Binder design against a DUF7674 domain-containing protein

A tyrosine near the start of a helix marked the binding site on this DUF7674 domain-containing protein. Valines flanked it, glycines followed a turn later, and acidic side chains lay around the site. All structures and binding outcomes described here were computed predictions, and none was measured in an experiment.

Target sequence: MTHLQEEWEHLMLARLEDRFPVFDHVYELDDDLVYVRYGGFGSFVQAVIHLATHGSEIEDSLHIQIIKSAYTDRRRLEQELRRIFQFVEELFQDSDERTRDILNCCIFEALMGSKTAEKVLFQYVSAEIAAYYKSIHW

Starting minibinder, 76 residues: GRERFRFFRTLKRELAKAFNAGEFDDEVFDKIFEKAARFFSPEQREEIYRNRDRFRDFFGDNFDPDDEDFERFMEQ

Predicted complex (target, then binder):
Amino acid sequence: MTHLQEEWEHLMLARLEDRFPVFDHVYELDDDLVYVRYGGFGSFVQAVIHLATHGSEIEDSLHIQIIKSAYTDRRRLEQELRRIFQFVEELFQDSDERTRDILNCCIFEALMGSKTAEKVLFQYVSAEIAAYYKSIHW
Amino acid sequence: GRERFRFFRTLKRELAKAFNAGEFDDEVFDKIFEKAARFFSPEQREEIYRNRDRFRDFFGDNFDPDDEDFERFMEQ
Repeated sequence: MTHLQEEWEHLMLARLEDRFPVFDHVYELDDDLVYVRYGGFGSFVQAVIHLATHGSEIEDSLHIQIIKSAYTDRRRLEQELRRIFQFVEELFQDSDERTRDILNCCIFEALMGSKTAEKVLFQYVSAEIAAYYKSIHW
Repeated sequence: GRERFRFFRTLKRELAKAFNAGEFDDEVFDKIFEKAARFFSPEQREEIYRNRDRFRDFFGDNFDPDDEDFERFMEQ
């Protein structure tokens, strides 16, 4: 069953809403630009991975500063990574091609080009998703 | 190029949405451009803004919402 574009957008936004409080704080938009919102989520995932693997040396942007202040220890970072990649699993199980496009272009693309980020991804996701990720052509 | 590709795709998809809804104009472009840019690094945002006119020209009057040719954008 194919959802209408507007219905699909609302479902995707609802799926992310209130799921990641730190991300919600950093990205406090009241408008529903689905690709912008998920693109921002991709950047959030990238930042959490970077903090978990390299500590606090990262770029000095506003949203990075907020993320740094929220995750003061490794245990909280690891818990957030588990929640992030459980969400990725949920997106992957959705058969809608538009949802798969979001997963590819907004989340996986944020991790490409960093071997460290990819290692974390492969550590947290199923072998099926890891194989899928490796098969992506850009 | 990875962040530029992500930005290009994000921008293109939101603009295509506005175009298909009959709501595409310069104000919508500016709004979407600003919202998409805020989640990129300071270095990438500087590059993105430096190329604002290129993005506007590429997504201008002859905008094709079904055209995903990032390579054509990069060649300009």

The binder met the target mainly through its first helix, supported by its second. This starting design served as the current lead.

In trial 1, K17Y was predicted to be very harmful. The lysine, on the first helix, had formed a salt bridge with target E9, and the variant could not be placed reliably. Tyrosine is neutral and bulky, so either lost charge pairing or crowding may have been responsible.

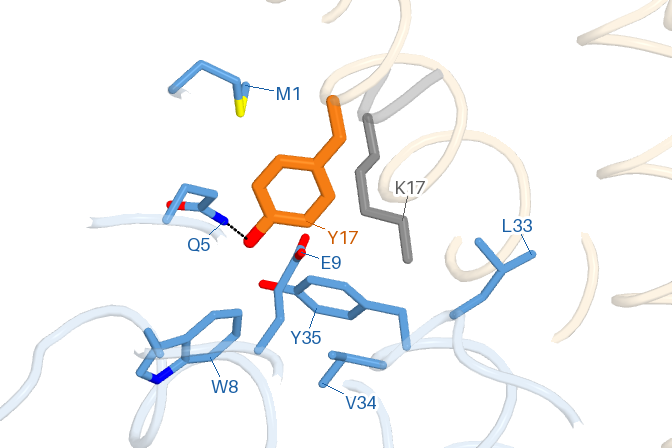
K17Y near target E9 and Y35, with the old side chain gray, the new one orange and target residues blue. Dashes in these pictures mark polar contacts in a single prediction; the text goes by what most predictions agree on, which may be fewer bonds.

Trial 2 combined F5E, R6P and I32T for a large predicted loss, with no dependable binding position. Binder R6 had hydrogen-bonded to target S43 and the G39 backbone while resting against E109 and A110. Proline cannot make those bonds and disrupts helices. F5E also put an acid where the ring had met target E109, whereas binder I32 had only grazed target L33. Their effects could not be separated.

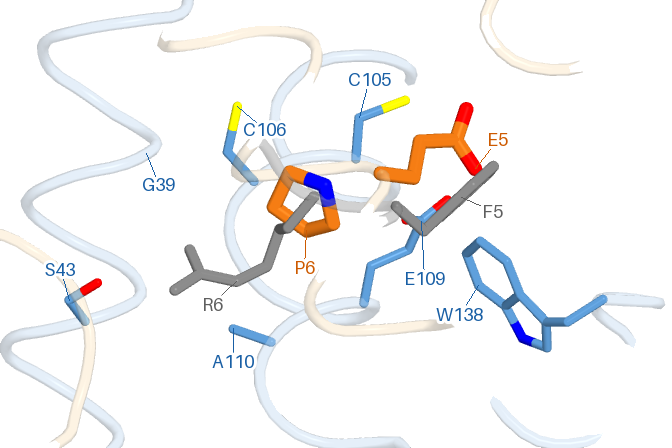
R6P and F5E near target G39, S43 and E109.

R9M, A36L and P42F, in trial 3, were predicted to be severely damaging. The original residues had only brushed the target: R9 at D101 and C105, A36 at V36, and P42 at S61. Such light contacts did not explain why the complex became uncertain.

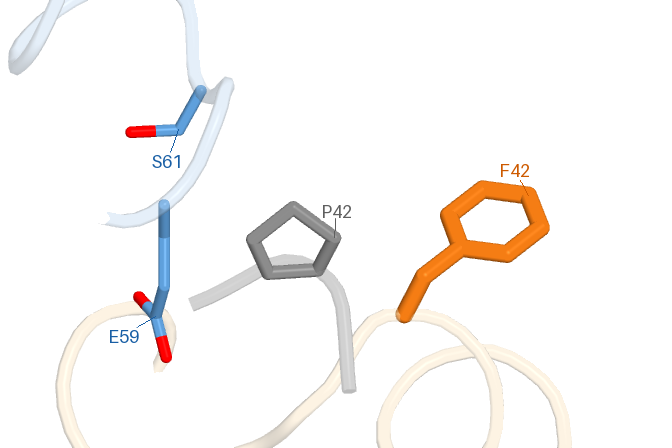
P42F laid onto the earlier design's pose, near target E59 and S61.

Trial 4 made R6Y, T10A and E14A, and the predicted loss was large. Binder T10 and E14 had both lain against target Y35 and V36, with E14 hydrogen-bonding to the backbone of V34, Y35 and V36. Trimming both while replacing R6 probably removed much of the first helix's hold, and no clear placement emerged.

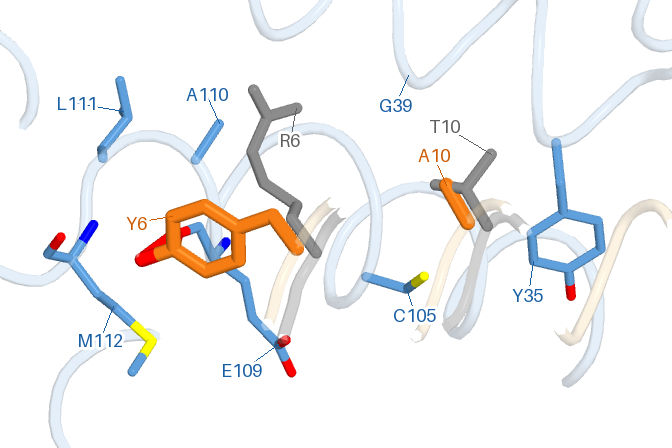
R6Y and T10A near target Y35, G39 and E109.

In trial 5, E14H alone was predicted to be very harmful, leaving the binding position unresolved. Backbone NH groups at the start of a helix lack their usual partners, and the binder's glutamate appeared to cap those of target V34 to V36. Histidine presumably could not match the carboxylate's charge and geometry.

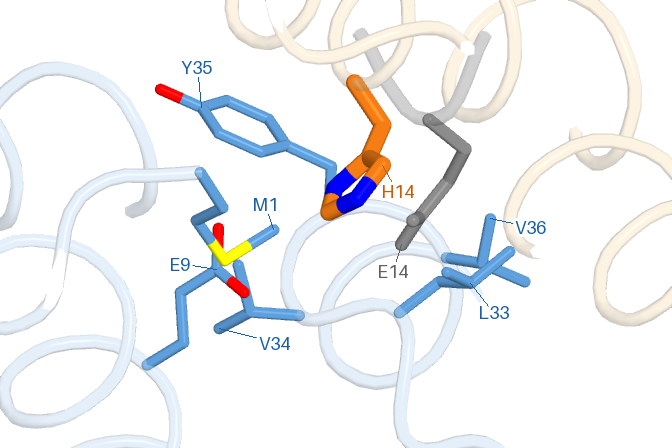
E14H beside target V34, Y35 and V36.

With T10I, E14L and A36M, trial 6 gave a large predicted loss and no trustworthy complex. All three binder positions had been next to target V36, where hydrophobic side chains might seem suitable. Leucine, however, cannot accept the hydrogen bonds that E14 had, a likely cause that this combination did not isolate.

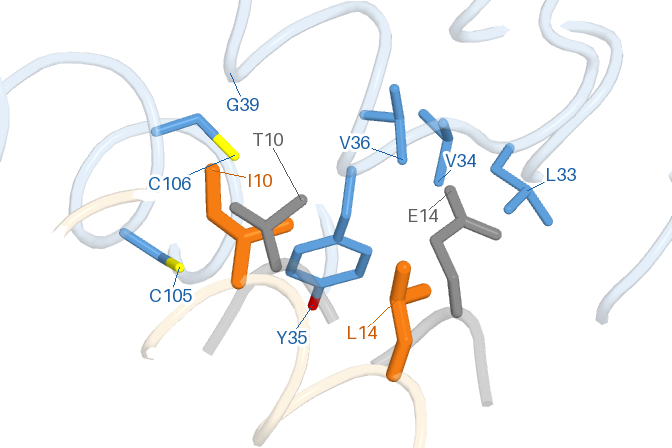
E14L and T10I near target L33, Y35 and V36.

The edits of trial 7, F5M, K31R and F39V, were predicted to be harmless but were not kept. On the second helix, binder F39 had contacted target Y27 and G40. Valine instead settled against V36, G39 and G40, retaining the backbone hydrogen bond to S43. Binder M5 largely withdrew from target E109 as binder R9 moved against it, and R31 made no lasting contact. Gains and losses may have cancelled.

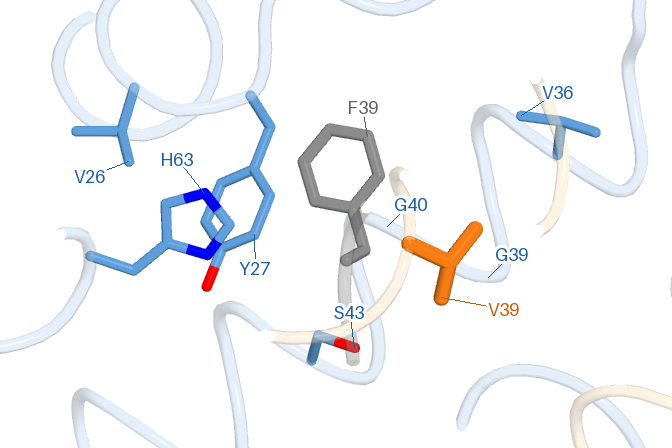
F39V among target Y27, V36, G39 and G40.

Trial 8 introduced R2K, R6Y and A36I, which were predicted to be highly damaging. Binder R2 had lain against target E109 and M112 and hydrogen-bonded to the M112 backbone. Replacing both arginines probably disrupted their polar contacts, though added bulk at binder position 36 could also explain the uncertain placement.

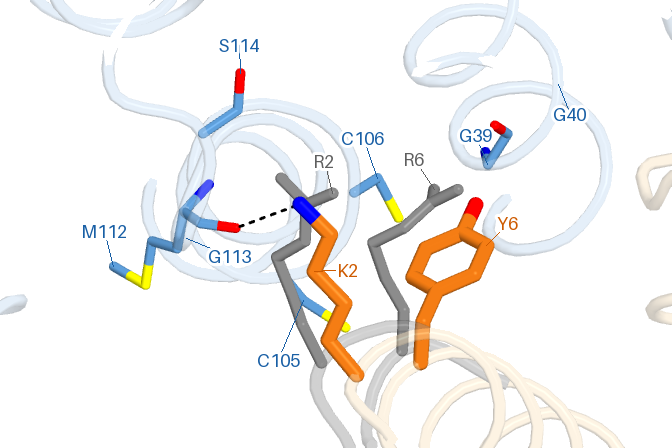
R6Y and R2K near target G39 and M112.

In trial 9, F39I was predicted to be very helpful, and this design became the current lead. Isoleucine traded the ring's contact with target Y27 for V36 and G39, keeping G40 and the backbone bond to S43. Binder E43, on the third helix, also gained contact with target S61 and a hydrogen bond to the L62 backbone. Glycines leave a shallow hollow on a helix, which isoleucine plausibly fitted better than phenylalanine. Valine had reached the same residues without a gain, perhaps because it was smaller or came with other edits.

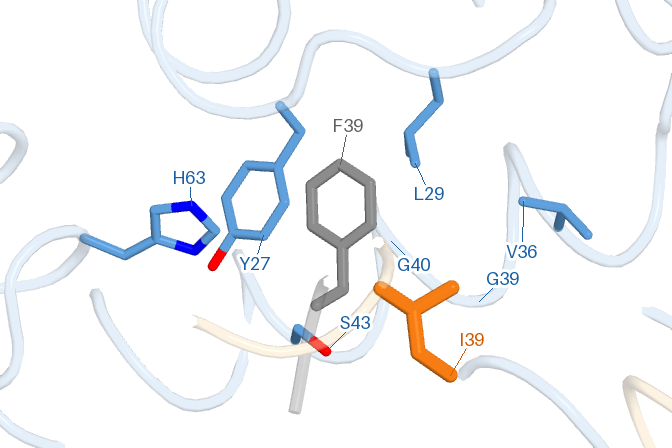
F39I among target Y27, V36, G39, G40 and S43.

I39F, Q44E and D57E brought a large predicted loss in trial 10. The restored ring covered the same target residues as isoleucine, but the backbone bond to S43 disappeared, as did packing of binder R9 with target W138 and binder E43 with target S61. Binder positions 44 and 57 made little or no contact, so the ring was the likeliest cause.

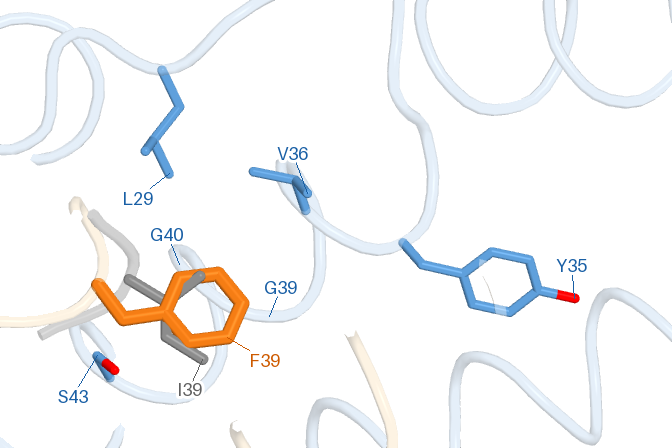
I39F near target V36, G39, G40 and S43.

Trial 11, with E3Q, R6K and E14Y, was predicted to be very harmful and yielded no reliable arrangement. Binder E3 had hydrogen-bonded to target Q46. Lysine kept the charge of R6 but lacked its branched array of hydrogen-bond donors, while tyrosine removed the capping carboxylate at position 14. Any of these could have contributed.

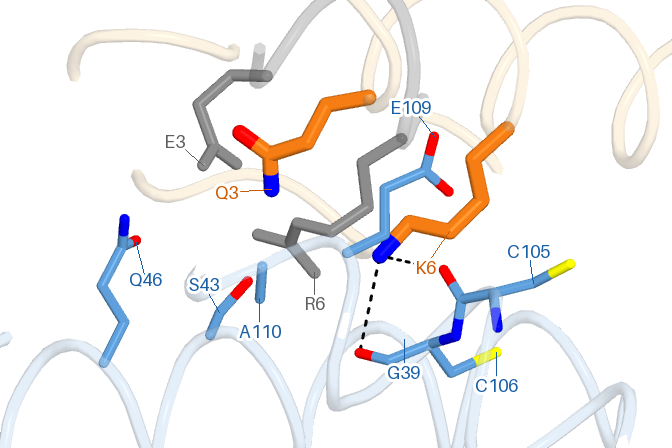
R6K and E3Q near target S43, Q46 and E109.

In trial 12, T10E, E14M and P42Y were predicted to be severely damaging, and the binder had no settled position. The edits put a charge beside target Y35 and V36, removed the helix cap, and enlarged a residue that had rested on target L62. In this combination, a glutamate one turn away apparently could not stand in for E14.

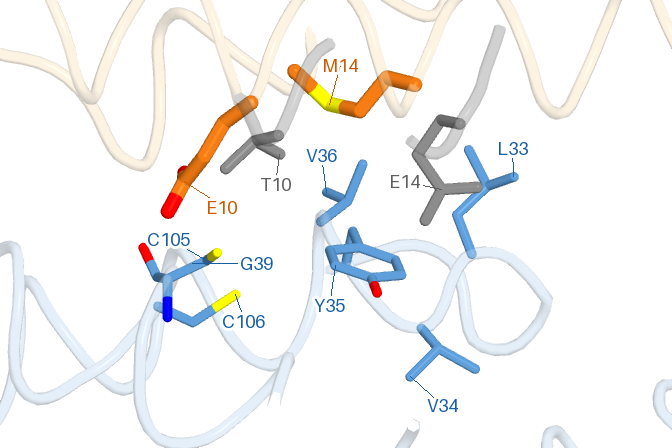
E14M and T10E near target V34, Y35 and V36.

K31R, tested alone in trial 13, was predicted to be tolerated, with no real change, and was not carried forward. Neither side chain at this second-helix position engaged the target consistently.

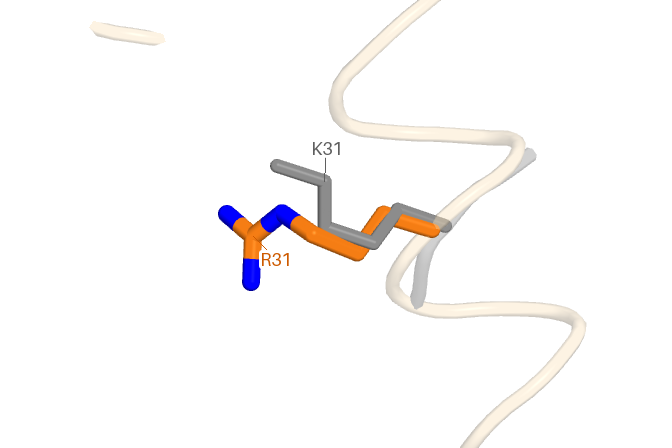
K31R, with no target residue close enough to draw.

Trial 14 joined G1S, T10I and N20R for a predicted gain, and all three entered the current lead. Binder I10 kept threonine's contacts with target Y35 and V36 and also reached C106, while positions 1 and 20 stayed off the interface. Better hydrophobic packing was the plausible reason, although T10I was not tested alone. This suggested that the loss in trial 6 had come from its companion edits.

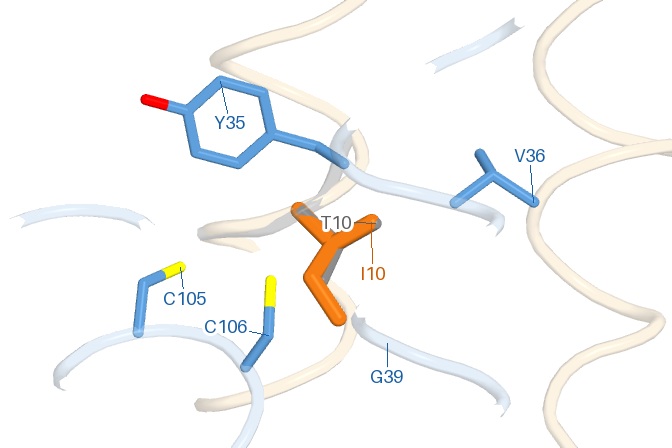
T10I near target Y35, V36 and C106.

In trial 15, A18K was predicted to be harmless, and the current lead stood. Neither residue at this first-helix position held a target contact. Elsewhere, binder R9 replaced F5 against target E109, and binder S41 and E43 lost their packing with target H63 and S61, at no evident cost.

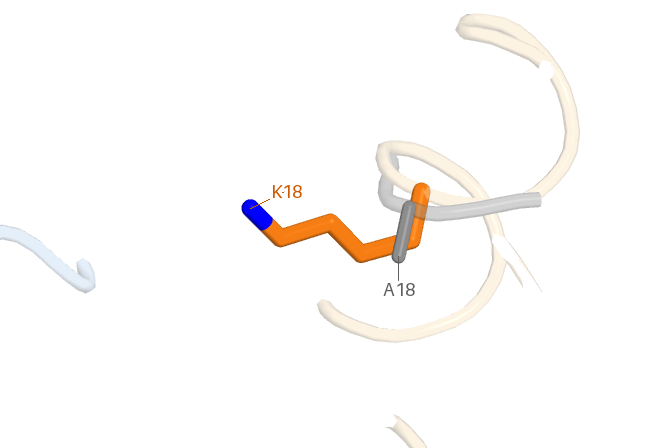
A18K, with no target residue near enough to show.

K35A, Q44L and M74A, in trial 16, were predicted to be tolerated but were not adopted. On the second helix, binder K35 had lain against target D31 and L33, whereas alanine touched V36. Binder I39 shifted from target V36 to L29, and positions 44 and 74 had no stable contact. The lysine's packing therefore seemed replaceable.

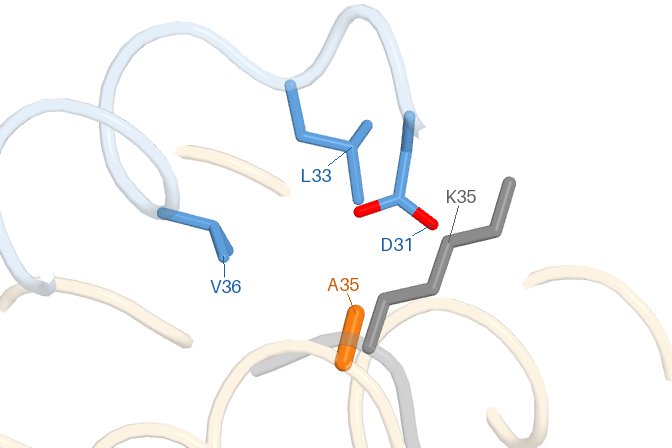
K35A near target D31, L33 and V36.

Trial 17 made K35A, F40M and D57R, with neither a predicted gain nor a loss, and left the current lead unchanged. Alanine again met target V36, binder loop position 40 lost a faint contact with target H63, and position 57 remained off the interface. Binder S41 and E43 let go of target S61 to H63, suggesting that this edge contributed little.

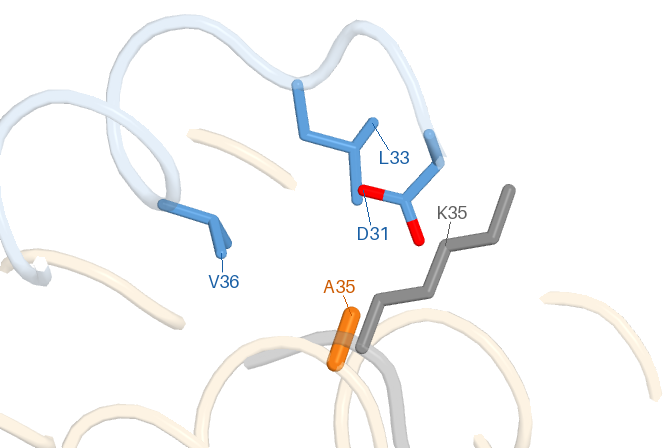
K35A beside target D31, L33 and V36.

The best design came from trial 14 and carried G1S, T10I, N20R and F39I, a large predicted gain over the start.

Final sequence: SRERFRFFRILKRELAKAFRAGEFDDEVFDKIFEKAARIFSPEQREEIYRNRDRFRDFFGDNFDPDDEDFERFMEQ

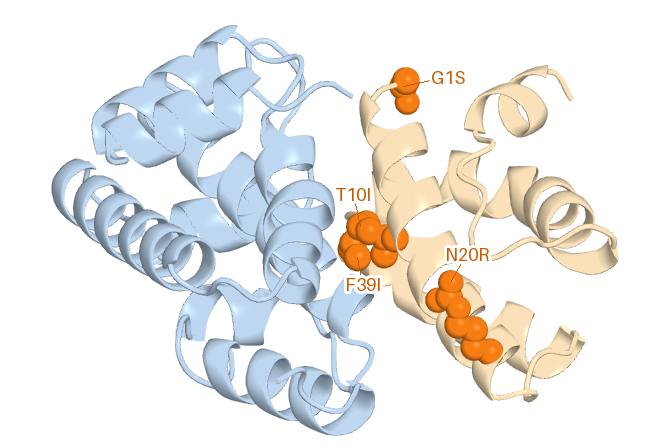
The final complex, with the target pale blue, the binder pale orange and side chains that differ from the start as orange spheres.

The predictions favored a binder with glutamate at position 14 to cap the target backbone at V34 to V36, and isoleucine at 39 to cover target V36, G39 and G40. They also favored lysine at 17, opposite target E9. Single edits supported each of these choices. Combined edits pointed less directly to isoleucine at 10, against target Y35, V36 and C106, and arginine at 6, bonding to target G39 and S43. Binder R2, R9 and R13 completed the modelled interface by pairing with target E109 and D101, while binder positions 18, 31 and 35 accepted the substitutions tried. The changes to avoid were removing the carboxylate at 14, placing an aromatic ring at 17 or 39, and probably replacing the arginine at 6.